User: The target is thioredoxin from Bacillota.

Target sequence: MKIEVFESGCCKPSNVYGLVERAVNESSVNAEMTKVSDTIEAVKRGIIRTPALVIDDKVVCAGRVPEYDEIVNWLSGGKSSR

Starting binder sequence: SMEREAERLIRLAEELGSELMDEAAEYLREVIRDKSLPKEIRRLALLAFRRAVRYARKEARNAAAVDELAMEATHTMRELVKKGRQ

Predicted structure:
């Protein structure tokens, strides 16, 4: 499972990365996590709203901080297993 | 060309009826025409605006959402220009 967290460098940091990391650890999911804070890289990936969470190349959340339970659901919702 | 794609996107953006999106479109036009900027920076600005317009068209009845996307696009393009002038 590939997880990418986009956090803009222009705004106060949100801790979406830490929230996802906690959910991954507690769910025992095997995931590769990446934090992207560079505006140029975000644009190259087509991300305009931050923070953004991308799981297996699908944007599951953008422009808001997701709740912990949402993250757990996306990790266990079978999107990567199907 | 970049300029042709930009003009196409600007016409699509005008259909949204947002003054902030029209301002973002004018800024894109300025960026695309500024040959002192690296081509890659100008291309990235075009991509950022295109994404904003695509999202805004999906939420066209939500004026606040369209305006937010316009402000984010303008901010992103300004950041790109800053990096291109360093």
């Amino acid at each position: 499972m590939k997880i990418e967290v986009f956090e803009s460098g222009c705004c106060k940091p949100s801790n979406v990365y830490g929230l996802v990391e906690r959910a991954v650890n507690e769910s025992s999911v095997n995931a590769e996590m990446t934090k992207v804070s560079d505006t140029i890289e975000a644009v190259k990936r087509g991300i305009i709203r931050t923070p953004a969470l991308v799981i297996d190349d699908k944007v599951v959340c953008a422009g808001r901080v997701p709740e912990y339970d949402e993250i757990v659901n996306w990790l266990s919702g079978g999107k990567s297993s199907r | 060309s970049m300029e042709r794609e930009a003009e196409r996107l600007i016409r699509l953006a005008e259909e949204l009826g947002s003054e902030l999106m029209d301002e973002a479109a004018e800024y894109l036009r300025e960026v695309i025409r500024d040959k002192s900027l690296p081509k890659e920076i100008r291309r990235l600005a075009l991509l950022a605006f295109r994404r904003a317009v695509r999202y805004a068209r999906k939420e066209a009845r939500n004026a606040a959402a369209v305006d937010e996307l316009a402000m984010e696009a303008t901010h992103t393009m300004r950041e790109l220009v800053k990096k291109g002038r360093q």

Every structure and every effect on binding discussed here is predicted by computation, not measured.

What does E40D/L69D do to the binder in round one?

Expert: It is predicted to diminish binding. In the starting design, Glu40 on helix 3 grazes the target's Lys44, and Leu69 on helix 4 rests against the target's Arg49. The variant has no reliable placement. Aspartate may be a poor substitute for leucine's nonpolar surface, but the two effects cannot be separated. The starting design remains the parent.

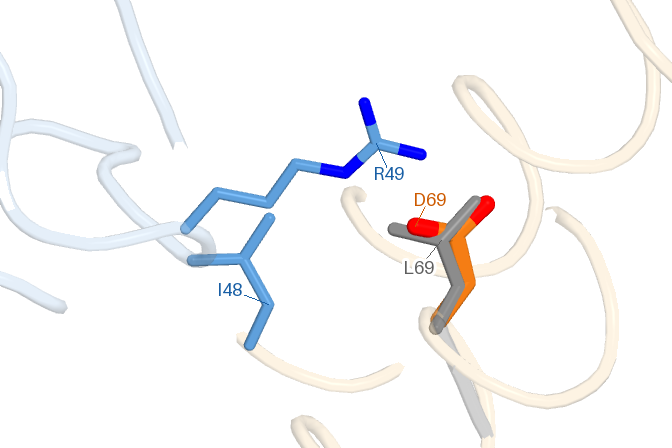
L69D, laid onto the parent's pose near the target's Ile48 and Arg49, with the old side chain gray, the new one orange and target residues blue. Here and below, any dashes link polar atoms that lie close in one sampled model; only those that persist from model to model count as bonds in the text.

User: What about E72D/A73G?

Expert: The pair is inferior by the score and is dropped. On helix 4, the parent's Glu72 lightly touches the target's Ile48, Arg49 and Thr50, while Ala73 brushes Ile48. No dependable pose emerges. Both side chains shrink, and glycine may also loosen the helix.

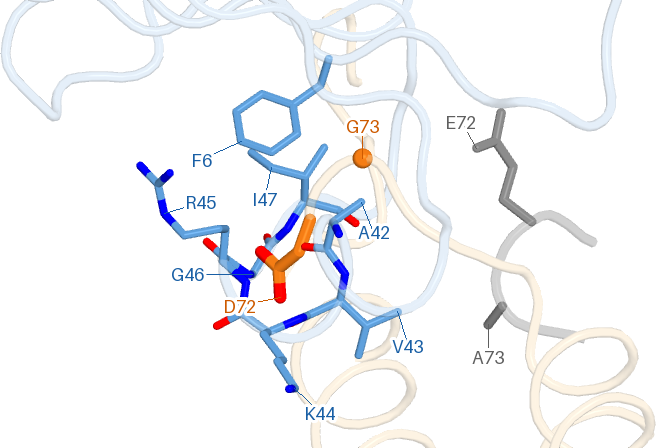
E72D/A73G, laid onto the parent's pose, with target residues including Val43, Lys44 and Gly46.

User: And L44E/E72I?

Expert: This is predicted to diminish binding, so the parent stays. The binder's Leu44, on helix 3, lies against the target's Val43 and Lys44, and the variant's position is uncertain. Putting a charge beside valine could be costly, though Ile72 may share the blame.

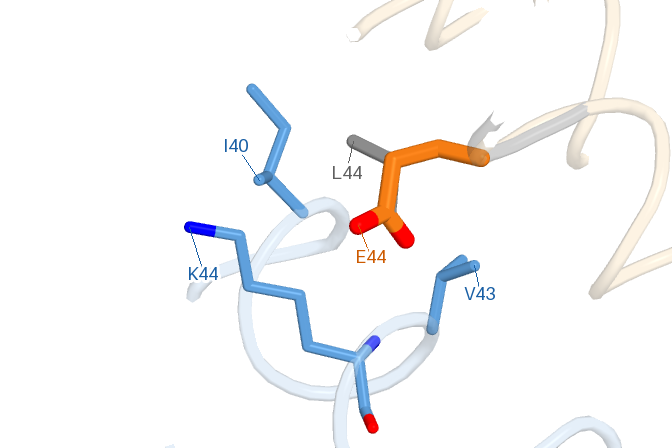
L44E, laid onto the parent's pose beside the target's Ile40, Val43 and Lys44.

User: How does Y55E fare?

Expert: It is predicted to boost binding and becomes the parent. Tyr55 on helix 3 sits against the target's Ile48, whereas glutamate only skims it. Reduced contact does not explain the gain. Perhaps the ring crowds this spot, or a negative charge suits the nearby target residue Arg49.

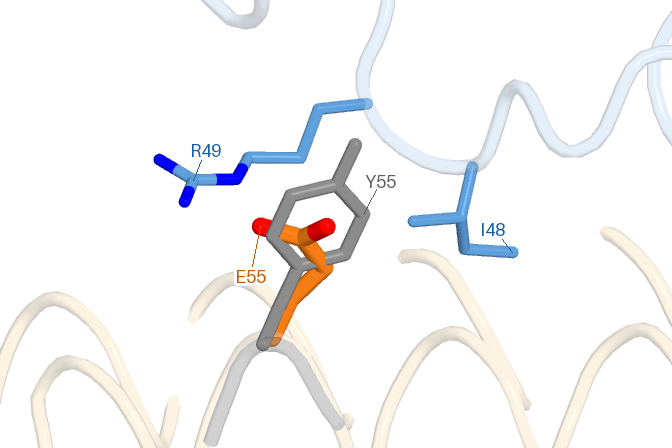
Y55E with the target's Ile48 and Arg49.

User: What happens with L44A?

Expert: By the score it is far inferior, and it is discarded. In the current parent, Leu44 covers the target's Ile40 and Val43. With alanine there is no trustworthy pose, probably because a methyl group cannot span this hydrophobic patch.

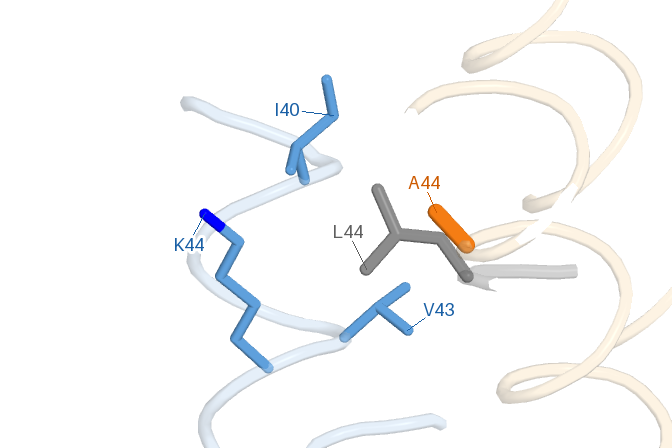
L44A with the target's Ile40, Val43 and Lys44.

User: What does the next round, R51L, show?

Expert: Predicted binding is essentially unchanged, and the parent is kept. Arg51 on helix 3 hydrogen-bonds to the backbone of the target's Gly46 and leans on Gly46 and Ile48. Leucine keeps just the packing, suggesting that the hydrogen bond is dispensable. Elsewhere, the binder's Leu47 and Thr76 gain contact with Val43 and Thr39 respectively, while its Leu44 loses Ile40 and its Leu80 loses Thr39.

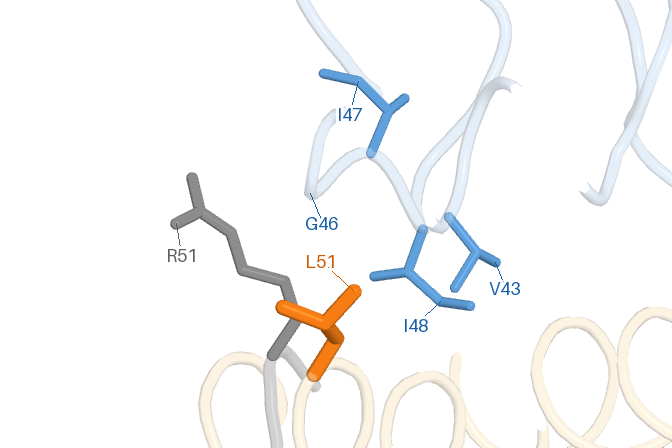
R51L with the target's Val43, Gly46, Ile47 and Ile48.

User: And E72W?

Expert: It is predicted to diminish binding sharply and is not kept. The parent's Glu72 only just reaches the target's Ile48 and Thr50. Tryptophan leaves the complex without a reliable pose, possibly because its double ring is too large for the space.

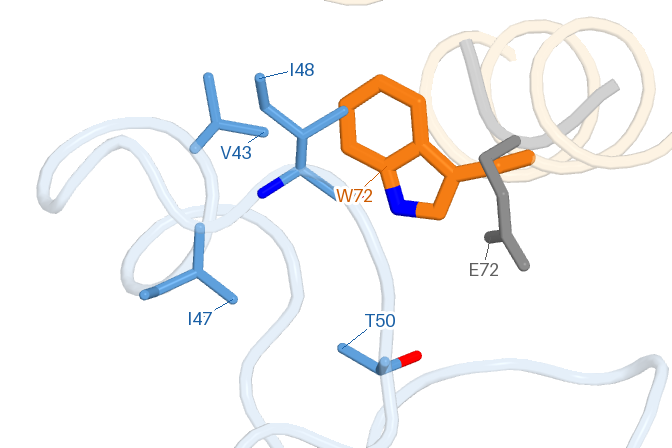
E72W with the target's Val43, Ile47, Ile48 and Thr50.

User: What comes of L80M?

Expert: The variant is far inferior by the score, so leucine stays. Leu80 on helix 4 nestles against the target's Thr39 and Ile40, and no convincing arrangement is found with methionine. Both are hydrophobic, so leucine's branched, less flexible shape may be what matters.

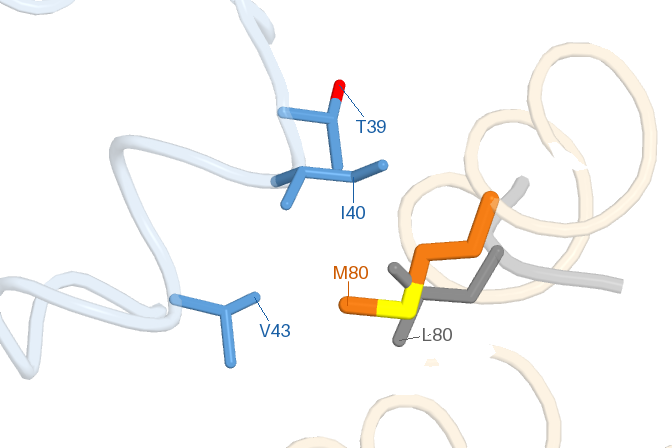
L80M with the target's Thr39, Ile40 and Val43.

User: How about L69G?

Expert: This substitution is predicted to diminish binding greatly and is rejected. Glycine removes the side chain that lies against the target's Arg49, and the pose becomes uncertain. Together with round one, this suggests that arginine's long aliphatic stem favors a nonpolar partner, though glycine could also destabilize the helix.

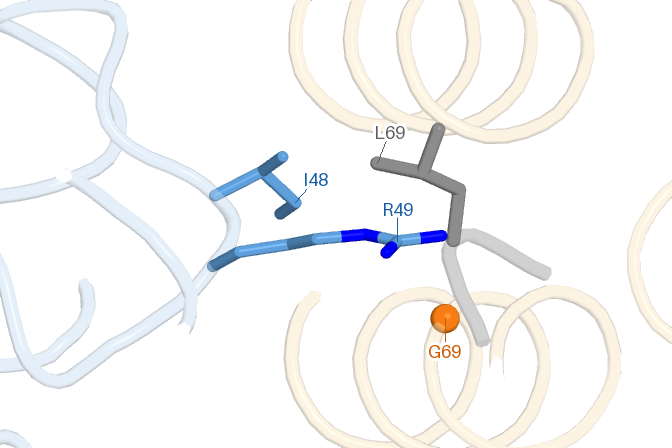
L69G with the target's Ile48 and Arg49.

User: What is the effect of E59K?

Expert: It is inferior by the score and is set aside. Glu59, in a binder loop, forms a salt bridge with the target's Arg49. Lysine puts a positive charge there instead, presumably turning attraction into repulsion.

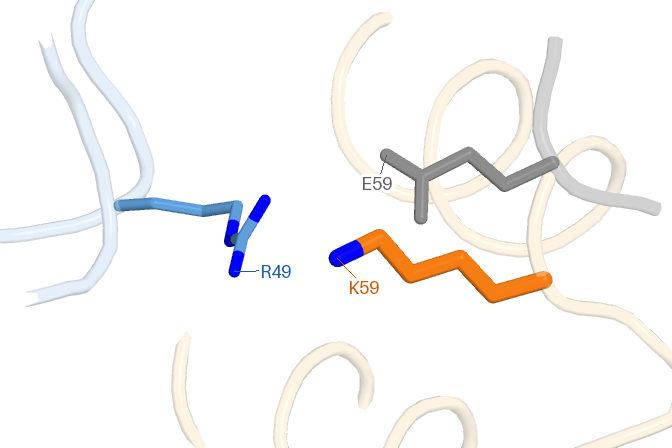
E59K with the target's Arg49.

User: And A73L?

Expert: The score rates it about level with the parent, which stays. Like alanine, leucine only brushes the target's Ile48, so the extra bulk seems to find little use. The binder's Leu47 picks up contact with the target's Val43, without a clear benefit.

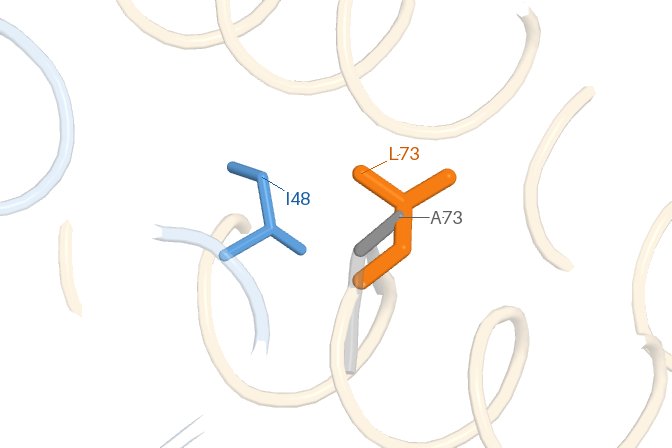
A73L with the target's Ile48.

User: What does L44R do?

Expert: It is predicted to diminish binding severely and goes no further. Leucine's packing on the target's Ile40 and Val43 gives way to an uncertain pose. A charged group probably suits that patch poorly, especially with the target's positive Lys44 close by.

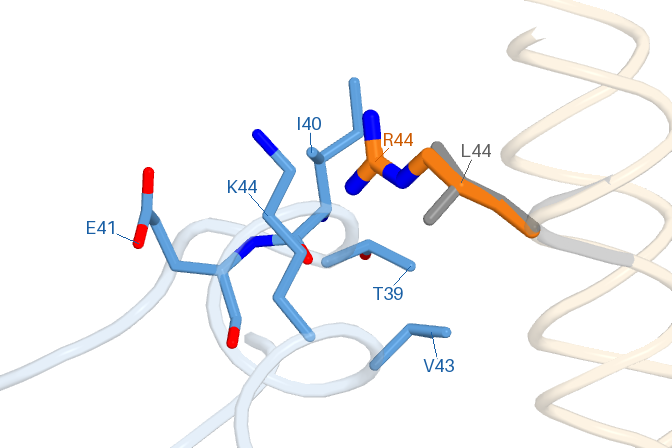
L44R, laid onto the parent's pose, with target residues including Ile40, Val43 and Lys44.

User: And L44I?

Expert: Isoleucine is inferior by the score, so Leu44 remains. It holds on to the target's Val43 but loses Ile40, and a new salt bridge from the binder's Glu40 to the target's Lys44 does not compensate. Branching closer to the backbone may keep it from reaching across the patch.

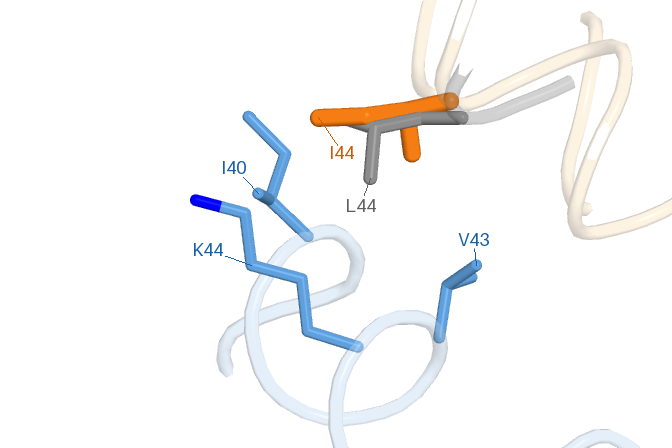
L44I with the target's Ile40, Val43 and Lys44.

User: How does E55W compare with the parent?

Expert: It is far inferior by the score and is dropped. Glu55 makes only glancing contact with the target's Ile48, and tryptophan yields no reliable pose. Since glutamate also outperforms tyrosine, this position seems to disfavor large rings, prefer a negative charge, or both.

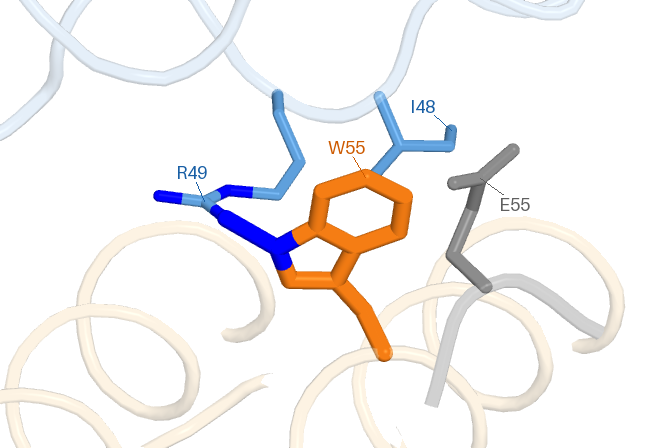
E55W with the target's Ile48 and Arg49.

User: What about E59I?

Expert: It is predicted to diminish binding, leaving the parent in place. Isoleucine gives up the salt bridge to the target's Arg49 and finds no lasting contact, while the binder's Leu80 loses the target's Thr39. As both lysine and isoleucine fall short, the acidic group appears useful in this parent.

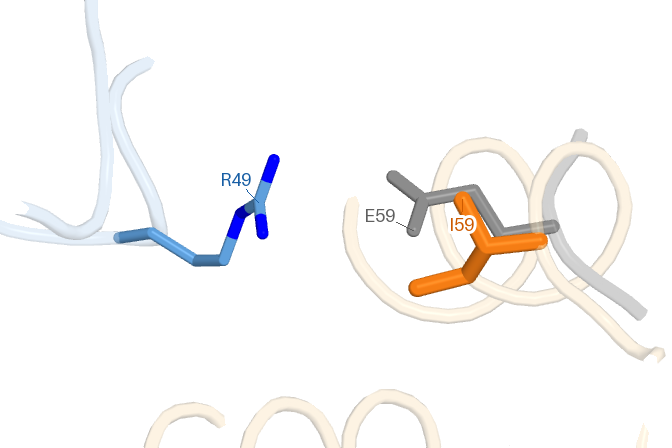
E59I with the target's Arg49.

User: What happens with R51V/E72F?

Expert: The pair is predicted to boost binding greatly and becomes the parent. Val51 still packs against the target's Gly46 and Ile48, without arginine's hydrogen bond. Where Glu72 grazes the target's Ile48 and Thr50, Phe72 settles against Ile48, Arg49, Thr50 and Gly63. The binder's Leu47 gains Val43 as its Leu44 loses it, and Glu59's salt bridge to Arg49 disappears.

A single flat ring may fill a space that tryptophan overfills. However, neither substitution is tested alone, so the credit belongs to the pair.

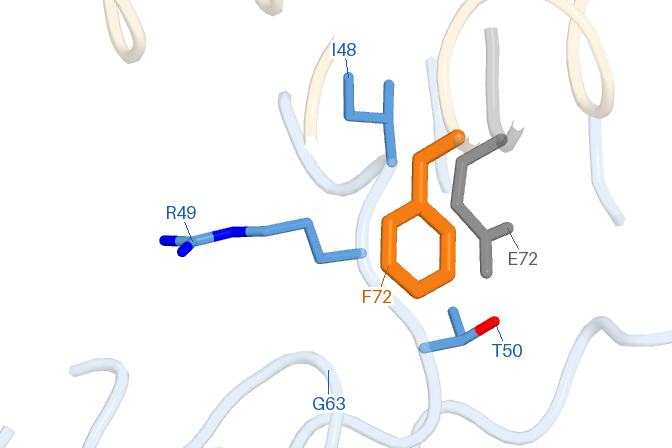
E72F with the target's Ile48, Arg49, Thr50 and Gly63.

User: And A52V/E79T?

Expert: This is far inferior by the score and is not carried forward. On helix 3, Val52 presses on the target's Ile48, which alanine only skims. On helix 4, Thr79 contacts the target's Thr39, as glutamate does. The binder's Leu44 regains Val43, but Val51 loses Gly46 and Phe72 loses Gly63. The new side chains may shift the fit, and both are beta-branched, which helices tend to disfavor. Neither can be singled out.

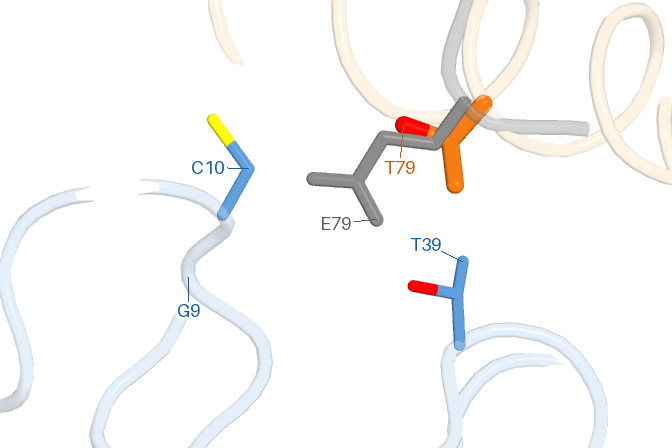
E79T with the target's Gly9, Cys10 and Thr39.

User: Which design is best overall?

Expert: The one carrying R51V/Y55E/E72F, which is far superior to the start by the score and has a confidently predicted interface.

Final binder sequence: SMEREAERLIRLAEELGSELMDEAAEYLREVIRDKSLPKEIRRLALLAFRVAVREARKEARNAAAVDELAMFATHTMRELVKKGRQ

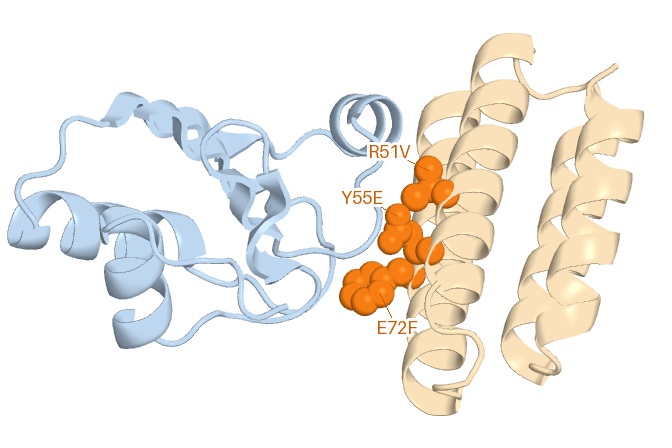
The whole final complex, with the target pale blue, the binder pale orange and side chains that differ from the start as orange spheres.

User: What does this target want from a binder?

Expert: The predictions favor closely fitted nonpolar side chains on two neighboring surfaces. On the target's helix, the binder's Leu44 covers Ile40 and Lys44, Leu47 and Ala48 meet Val43, and Leu80 covers Thr39 and Ile40. Along the target's loops, they favor Val51 against Gly46 and Ile48, paired with Phe72 against Ile48, Arg49, Thr50 and Gly63, plus Leu69 on Arg49.

Around this core, the binder's His75 touches Cys10, Glu79 touches Thr39, and Lys83 rests on Ile40 and forms a salt bridge with Asp38, though none is tested alone. Glutamate is preferred at binder positions 55 and 59, even though the final design lacks Glu59's salt bridge.

The predictions argue against shrinking or charging the binder's Leu44 or Leu69, swapping in isoleucine at 44 or methionine at 80, placing tryptophan at 55 or 72, putting lysine or isoleucine at 59, and combining Val52 with Thr79. Shape appears to matter as much as hydrophobicity.